Mutations in an antibody Fv against a DUF4177 domain-containing protein

The target is a DUF4177 domain-containing protein from Chloroflexota.

Target sequence: MSSSPQWEYLTVLVAPEILDYKELHPKAVNGQELQNWKKLDLNTFLGQLGANHWEMTGTISISVDESRAGTSYLFFKRIMS

Starting Fv, numbered sequentially along each chain: VH: QVQLVQSGAEVKKPGSSVKVSCKASGGNVRTYEISWVRQAPGQGLEWMGWILFISGSTNYAQKFQGRVIITADESSNTAYMELNSLKSEDTAVYYCAKEVRVPSEEYPWLYVYILDIWGQGTMVTVSS VL: DIVLTQTPLSLPVSLGDQASISCRSSQSDLILNASELLHWYLQKPGQSPKLLIYKGSNRASGVPDRFSGSGSGTDFTLKISRVEAEDLGVYFCSQGSVLKAATFGAGTKLELK

Computed backbone of the complex, before any changes:
């Protein structure tokens, strides 16, 4: 490696279904809502990001309207190719 | 011009191991992603695993997990595939192929991986 | 596990014929349209496979426009408008996924009658 790596970043919004808080789903990526997001399994989705070389680097939990179901942002980085 | 040149044919006994080399040239080899694919005589293609040169990260097909080791040597621009505990069923031509990353049209933060440039193949014969 | 079913397994032709090869996938990716993951290769006798079509319908560099790919969902087709002698060999479809790099179909042998 002849120079310091440059990073690209990805933001995932994770949310429960409105009336079903049992499971969290990847709702949006970089502000773009995913089609059929309520059917996407979070663990499977994270595996797909990992296979695409995305590494989780941080999280931010959001408390809006005092809900305890975790709407959260997950942050990922990847070495620019 | 990207090229992949593989080591020569090998004859092995059951229970032994083989290590096939794949030397890459013609570009920024450190960024290359190399897959290994085999083809038994008269049969189709079978993906074995993958390596990213710069990090050494690998992913193996379930069928070969525990028997295959894929490595890369940046100093010589060479990837290696080692297959252990050889059986007669492992007799095949073994190819290395360079993957290209192409962004998805729908979700550009995902790459689609495509096998673009292929090595010439290495025949490995396993017989007693 | 993804299974790719190619039909026919053998396709005898005369030079100048149109040819059509089908590939059916047992599943599609949850995030990406399967057409983005479906590729076609040609393996000529004694040679390594060579990429023809990627992401369903895009021709690889140097591939003549007589080759075209189409399809949606789980059903895909490779067409050759006018078969030439250099087109003879075995055609493979391939489907990758974001989790797995590749699965290949069994192949379709394009051969002279």
């Amino acid at each position: 490696m002849s120079s310091s790596p440059q990073w690209e970043y990805l933001t995932v919004l994770v949310a429960p279904e409105i009336l079903d808080y049992k499971e969290l789903h990847p709702k949006a990526v970089n502000g773009q809502e995913l089609q059929n997001w309520k059917k996407l399994d979070l663990n499977t989705f994270l595996g797909q990001l990992g296979a695409n070389h995305w590494e989780m680097t941080g999280t931010i939990s959001i408390s809006v309207d005092e809900s305890r179901a975790g709407t959260s942002y997950l942050f990922f980085k990847r070495i620019m190719s | 011009q990207v090229q992949l040149v593989q080591s020569g044919a090998e004859v092995k006994k059951p229970g032994s191991s083989v290590k096939v080399s794949c030397k890459a040239s013609g570009g920024n080899v450190r960024t290359y992603e190399i897959s290994w694919v085999r083809q038994a005589p008269g049969q189709g293609l079978e993906w074995m695993g993958w390596i990213l040169f710069i990090s050494g990260s690998t992913n193996y097909a379930q069928k070969f997990q525990g028997r295959v080791i894929i490595t890369a040597d940046e100093s010589s621009n060479t990837a290696y595939m080692e297959l252990n505990s050889l059986k007669s069923e492992d007799t095949a031509v073994y190819y290395c192929a360079k993957e290209v990353r192409v962004p998805s049209e729908e979700y550009p933060w995902l790459y689609v991986y495509i096998l673009d440039i292929w090595g010439q193949g290495t025949m490995v014969t396993v017989s007693s | 596990d993804i299974v790719l079913t190619q039909t026919p397994l053998s396709l005898p032709v005369s030079l100048g014929d149109q040819a059509s090869i089908s590939c059916r996938s047992s599943q599609s990716d949850l995030i990406l349209n399967a057409s983005e993951l479906l590729h076609w290769y040609l393996q000529k006798p004694g040679q390594s496979p060579k990429l023809l079509i990627y992401k369903g319908s895009n021709r690889a560099s140097g591939v003549p426009d007589r080759f075209s790919g189409s399809g949606s969902g789980t059903d895909f087709t490779l067409k050759i408008s006018r078969v030439e002698a250099e087109d003879l060999g075995v055609y493979f479809c391939s489907q990758g996924s974001v989790l797995k790099a590749a699965t290949f179909g069994a192949g379709t042998k394009l051969e002279l009658k």

All structures and binding changes described here are computed predictions, not measurements.

1. The first mutant has tryptophan in place of VH Leu110 and lysine in place of VL Leu99. Against the target, it is predicted to perform worse than its parent, the starting Fv. The leucines rest against target Asn52 and Gln48, respectively, whereas the mutant cannot be placed reliably. Neither mutation can be blamed alone, and both are dropped.

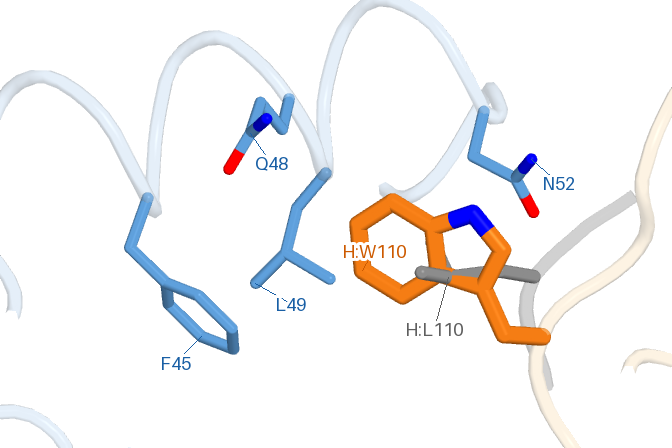
Tryptophan in place of VH Leu110 near target Leu49 and Asn52, with the old side chain gray, the new one orange and target residues blue. These views use one predicted model apiece and draw its polar contacts as dashes; the text counts only contacts that most of the models share.

2. With serine in place of VL Leu99 and arginine in place of VL Lys100, predicted binding is up. Leu99 lies against target Gln48, while serine only grazes Gln48 and Ala51. Lys100 has no lasting partner, but arginine hydrogen-bonds to the target's Ala51 backbone. Elsewhere, VH Arg101 gains a hydrogen bond to target His53, and VL Ile31 leaves target Gln48. The new bonds may outweigh the lost packing, though the credit belongs to the pair. This mutant becomes the parent.

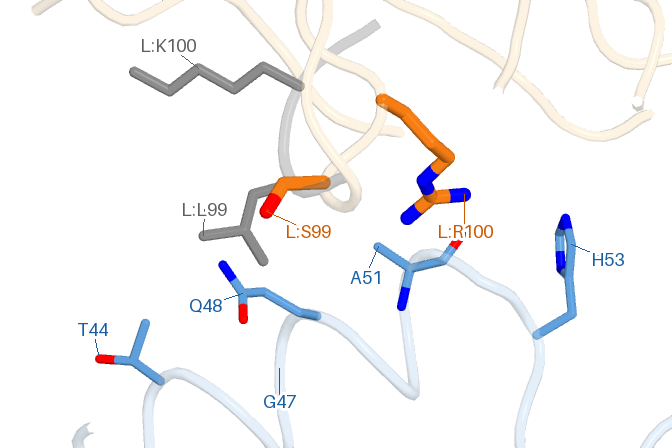
Serine in place of VL Leu99 and arginine in place of VL Lys100, near target Gln48, Ala51 and His53.

3. If tyrosine is put in place of VL Leu32, binding is expected to be far poorer. This CDR-L1 leucine has no steady contact with the target, and the mutant has no dependable pose, so the contacts leave the loss unexplained. The parent stands.

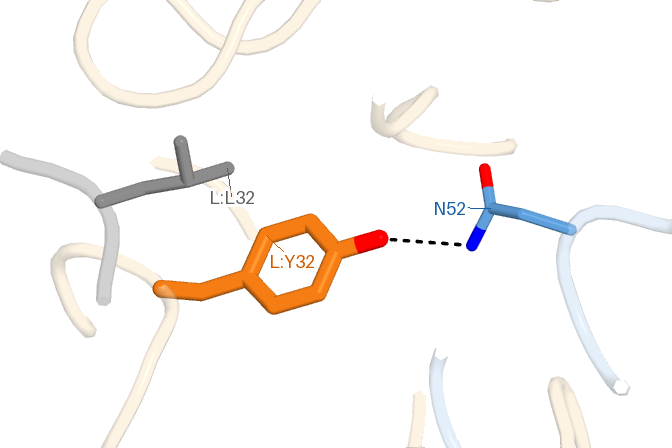
Tyrosine in place of VL Leu32, with target Asn52.

4. For threonine in place of VH Leu110, the predicted binding outlook is strongly negative. Leucine packs against target Asn52, and with threonine no convincing complex emerges. Shorter, more polar and branched close to the backbone, threonine may be unable to reproduce that fit. Leucine stays.

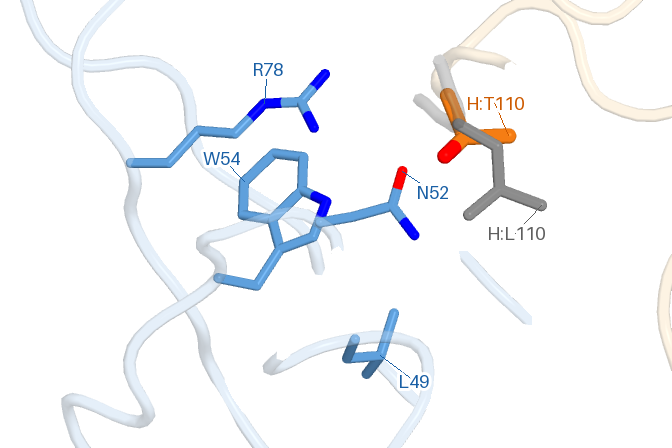
Threonine in place of VH Leu110, near target Leu49, Asn52 and Trp54.

5. The form with leucine in place of VH Trp109 is predicted to perform far worse than the parent. This CDR-H3 tryptophan lies among target Leu10, Val29, Leu34, Phe45 and Leu49, while its backbone hydrogen-bonds to target Trp54 and Arg78. The mutant has no reliable placement and is discarded. Leucine is also hydrophobic, but is probably too small to span the patch that the broad indole ring covers.

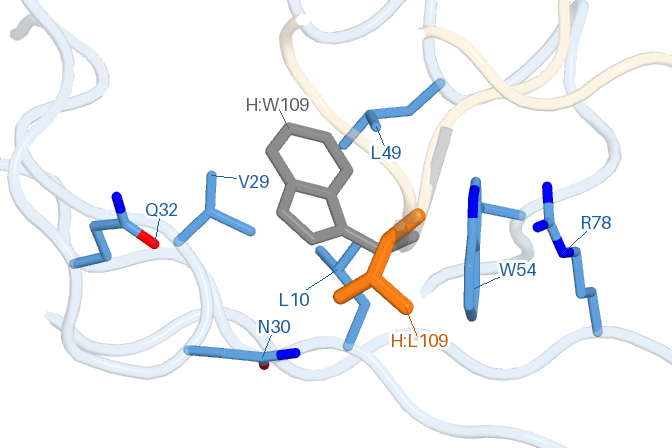
Leucine in place of VH Trp109, near target Leu10, Val29, Leu49 and Trp54.

6. With leucine in place of VH Tyr107 and serine in place of VH Tyr111, computed binding is essentially flat. Tyr107 touches target Gln32 and Leu34 and hydrogen-bonds to the Gln35 backbone; leucine keeps none of this. Serine retains Tyr111's backbone bond to target Asn52, loses its bond to target Ser81, and hydrogen-bonds to target Arg78 instead of packing against it. The pose shifts, and VH Arg101 trades target His53 for a salt bridge with Glu8, although it also nears the like-charged Arg78. Gains and losses appear to cancel, and the parent is retained.

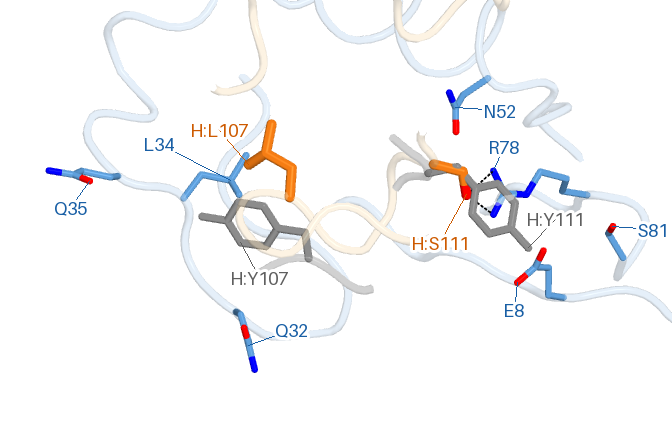
Leucine in place of VH Tyr107 and serine in place of VH Tyr111, near target Leu34, Gln35, Asn52 and Arg78.

7. Given leucine in place of VH Tyr113 and histidine in place of VL Leu30, binding is expected to be comparable. Tyr113 hydrogen-bonds to target His53 and Leu30 leans on target Leu40, but neither replacement holds a contact. VH Trp109 also loses touch with target Phe45 and Leu49. New packing by VH Thr31, Leu52 and Ile54, against target Ser81, His53 and Ile79 respectively, may compensate. Neither mutation is kept.

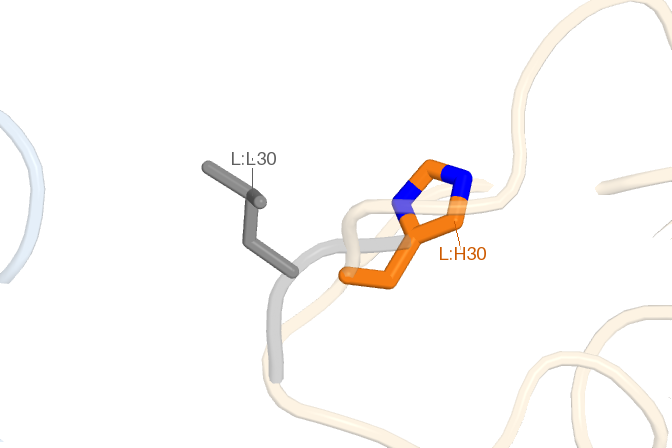
Histidine in place of VL Leu30, with the parent overlaid on the new pose and no target residue near enough to draw.

8. For tryptophan in place of VH Tyr107, the computed outlook is sharply negative. Tyrosine fits along target Gln32, Leu34 and Gln35, whereas the mutant finds no well-defined pose. Since leucine is tolerated here in mutant 6, albeit with a second mutation, the bulk of the indole is a likelier cause than the loss of tyrosine's contacts. Tyrosine remains.

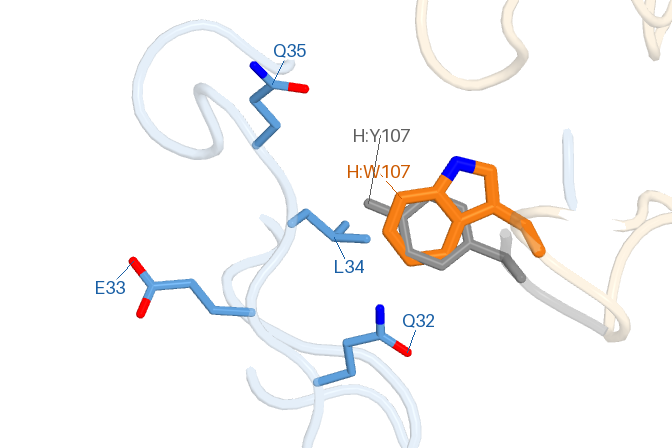
Tryptophan in place of VH Tyr107, beside target Gln32, Glu33, Leu34 and Gln35.

9. Against the target, the form with leucine in place of VL Ile31 is predicted to outperform the parent. Isoleucine touches target Leu40 and Phe45; leucine keeps Phe45 and exchanges Leu40 for Leu34. VH Tyr113 also gains a hydrogen bond to the target's Ala51 backbone. Moving the branch point outward preserves size and hydrophobicity, so the benefit probably comes from shape. This mutant is the new parent.

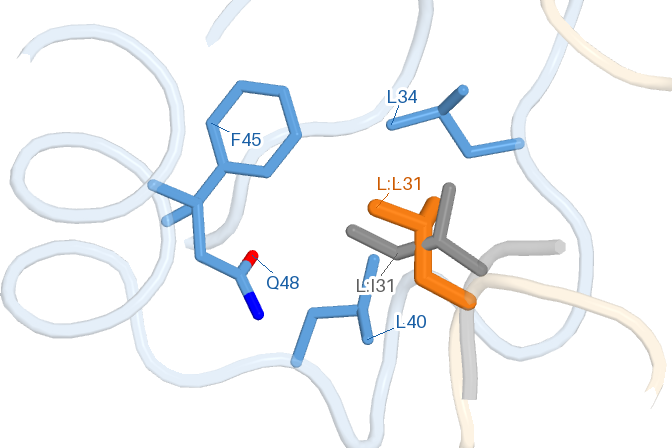
Leucine in place of VL Ile31, near target Leu34, Leu40 and Phe45.

10. With alanine in place of VH Leu110, predicted binding is down steeply. The parent's leucine meets target Asn52, but the mutant cannot be positioned with confidence and is set aside. Alanine adds no polarity, which suggests that it and threonine both lack the reach this site needs.

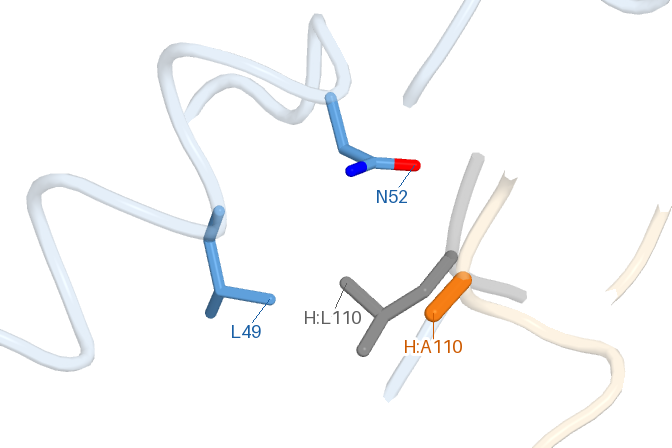
Alanine in place of VH Leu110, near target Leu49 and Asn52.

11. If leucine is again put in place of VH Trp109, now alongside VL Leu31, binding is expected to be much poorer. Tryptophan still covers the same hydrophobic patch in the parent, and without it no credible complex is modelled. The VL mutation apparently does not relieve the need for the large ring, which is retained.

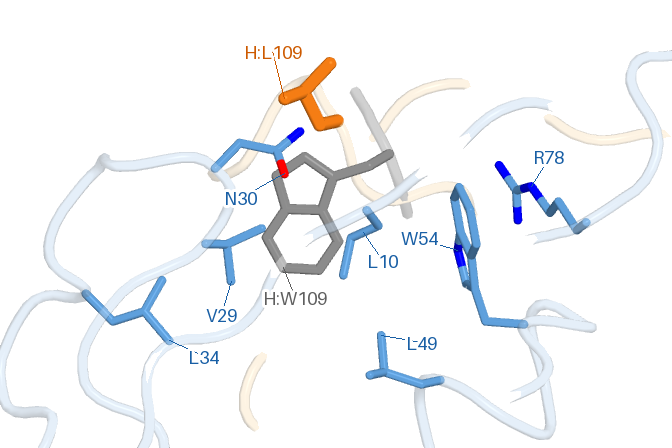
Leucine in place of VH Trp109, near target Leu10, Val29, Leu34 and Leu49.

12. For aspartate in place of VH Trp109 and threonine in place of VH Leu110, the modelled outlook is strongly negative. The side chains that meet the target's hydrophobic patch and Asn52 are both removed, and no trustworthy pose remains. Burying a carboxylate in that patch is probably costly, but threonine alone is already damaging in mutant 4, so aspartate's share is unknown. The parent is unchanged.

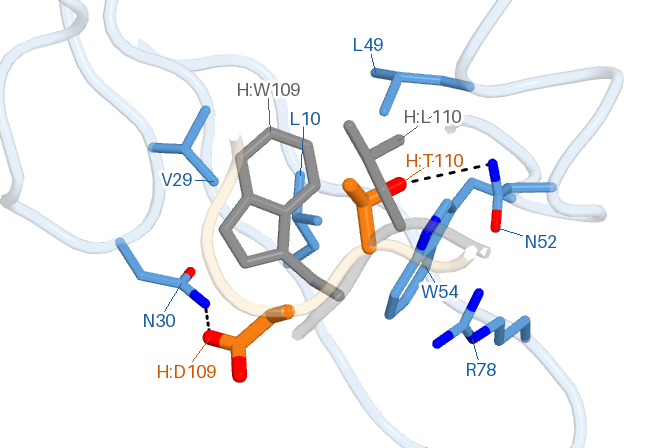
Aspartate in place of VH Trp109 and threonine in place of VH Leu110, near target Leu10, Val29, Leu49 and Asn52.

13. The form with leucine in place of VL Arg100 is predicted to perform on a par with the parent. Arginine here hydrogen-bonds to target His53 and the Ala51 backbone, while leucine makes no persistent contact. These bonds may be worth little on balance, as is common where water competes for polar groups, and this cautions against crediting arginine alone for mutant 2. Arg100 is carried forward.

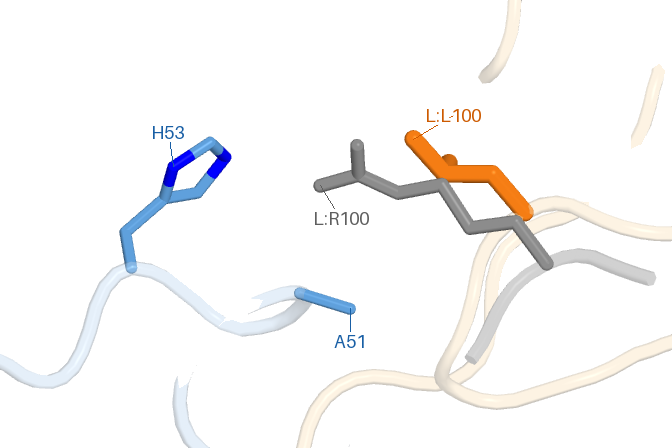
Leucine in place of VL Arg100, near target Ala51 and His53.

14. With leucine in place of VL Val98, computed binding is up. Both side chains sit against target Gln48, and the longer leucine may fit it more closely. However, VH Tyr113 loses its bond to the target's Ala51 backbone and VL Leu31 parts from target Phe45, so the contacts do not clearly explain the gain. The mutant becomes the parent.

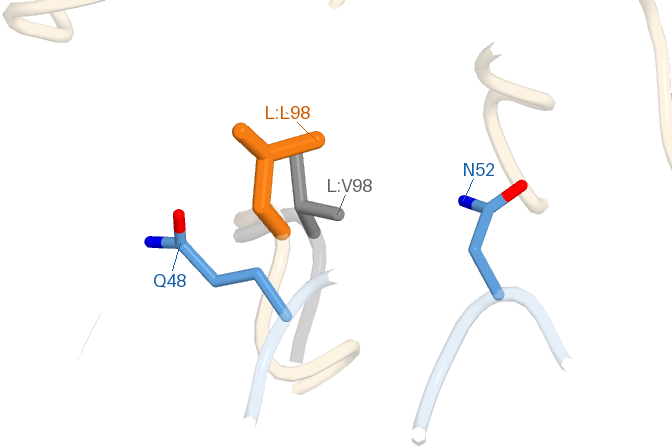
Leucine in place of VL Val98, near target Gln48 and Asn52.

15. Given aspartate in place of VH Tyr111 and isoleucine in place of VL Ala102, binding is expected to be poorer. Aspartate keeps the backbone bond to target Asn52 and forms a salt bridge with target Arg78, but gives up tyrosine's packing there and its bond to target Ser81. Target Arg78 also loses its bond to the VH Trp109 backbone and now lies near the like-charged VH Arg101. The salt bridge may not repay these costs. Neither residue at VL 102 steadily touches the target, though an indirect effect is possible. Both mutations are dropped.

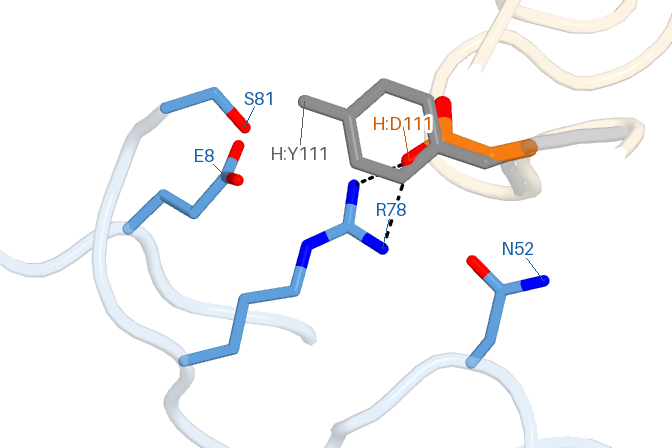
Aspartate in place of VH Tyr111, near target Glu8, Asn52, Arg78 and Ser81.

The best design overall is mutant 14, which carries VL Leu31, Leu98, Ser99 and Arg100 with an unchanged VH. It is predicted to bind far better than the starting Fv, and its interface is modelled with moderate confidence.

Final sequence: VH: QVQLVQSGAEVKKPGSSVKVSCKASGGNVRTYEISWVRQAPGQGLEWMGWILFISGSTNYAQKFQGRVIITADESSNTAYMELNSLKSEDTAVYYCAKEVRVPSEEYPWLYVYILDIWGQGTMVTVSS VL: DIVLTQTPLSLPVSLGDQASISCRSSQSDLLLNASELLHWYLQKPGQSPKLLIYKGSNRASGVPDRFSGSGSGTDFTLKISRVEAEDLGVYFCSQGSLSRAATFGAGTKLELK

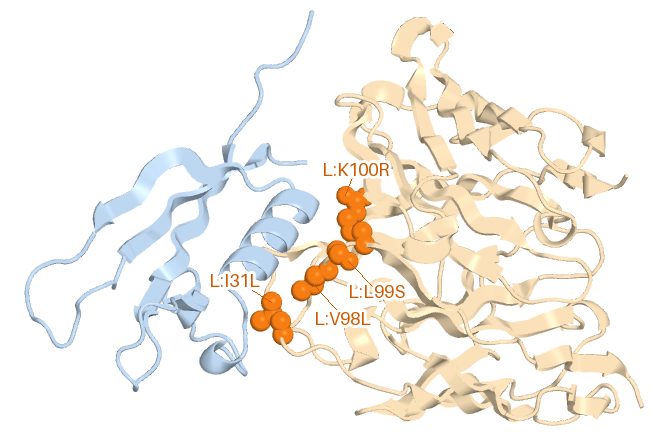
The final complex, with the target pale blue, the Fv pale orange and side chains that differ from the start as orange spheres.

The predictions favor a binder anchored by CDR-H3, with tryptophan at VH 109 covering target Leu10, Val29, Leu34, Phe45 and Leu49, and leucine at VH 110 against target Asn52. Around this anchor they favor leucine at VL 31 beside target Leu34, leucine at VL 98 on target Gln48, and the pairing of VL Ser99 and Arg100 near target Ala51. VL Arg100 and the tyrosines at VH 107, 111 and 113 supply hydrogen bonds, but each is replaceable at little predicted cost in at least one mutant.

The predictions argue against smaller side chains at VH 109 or 110, tryptophan at VH 107 and tyrosine at VL 32. They also disfavor VH Trp110 paired with VL Lys99, and VH Asp111 paired with VL Ile102. On this target, well-fitted hydrophobic side chains appear to count for more than any single added hydrogen bond or salt bridge.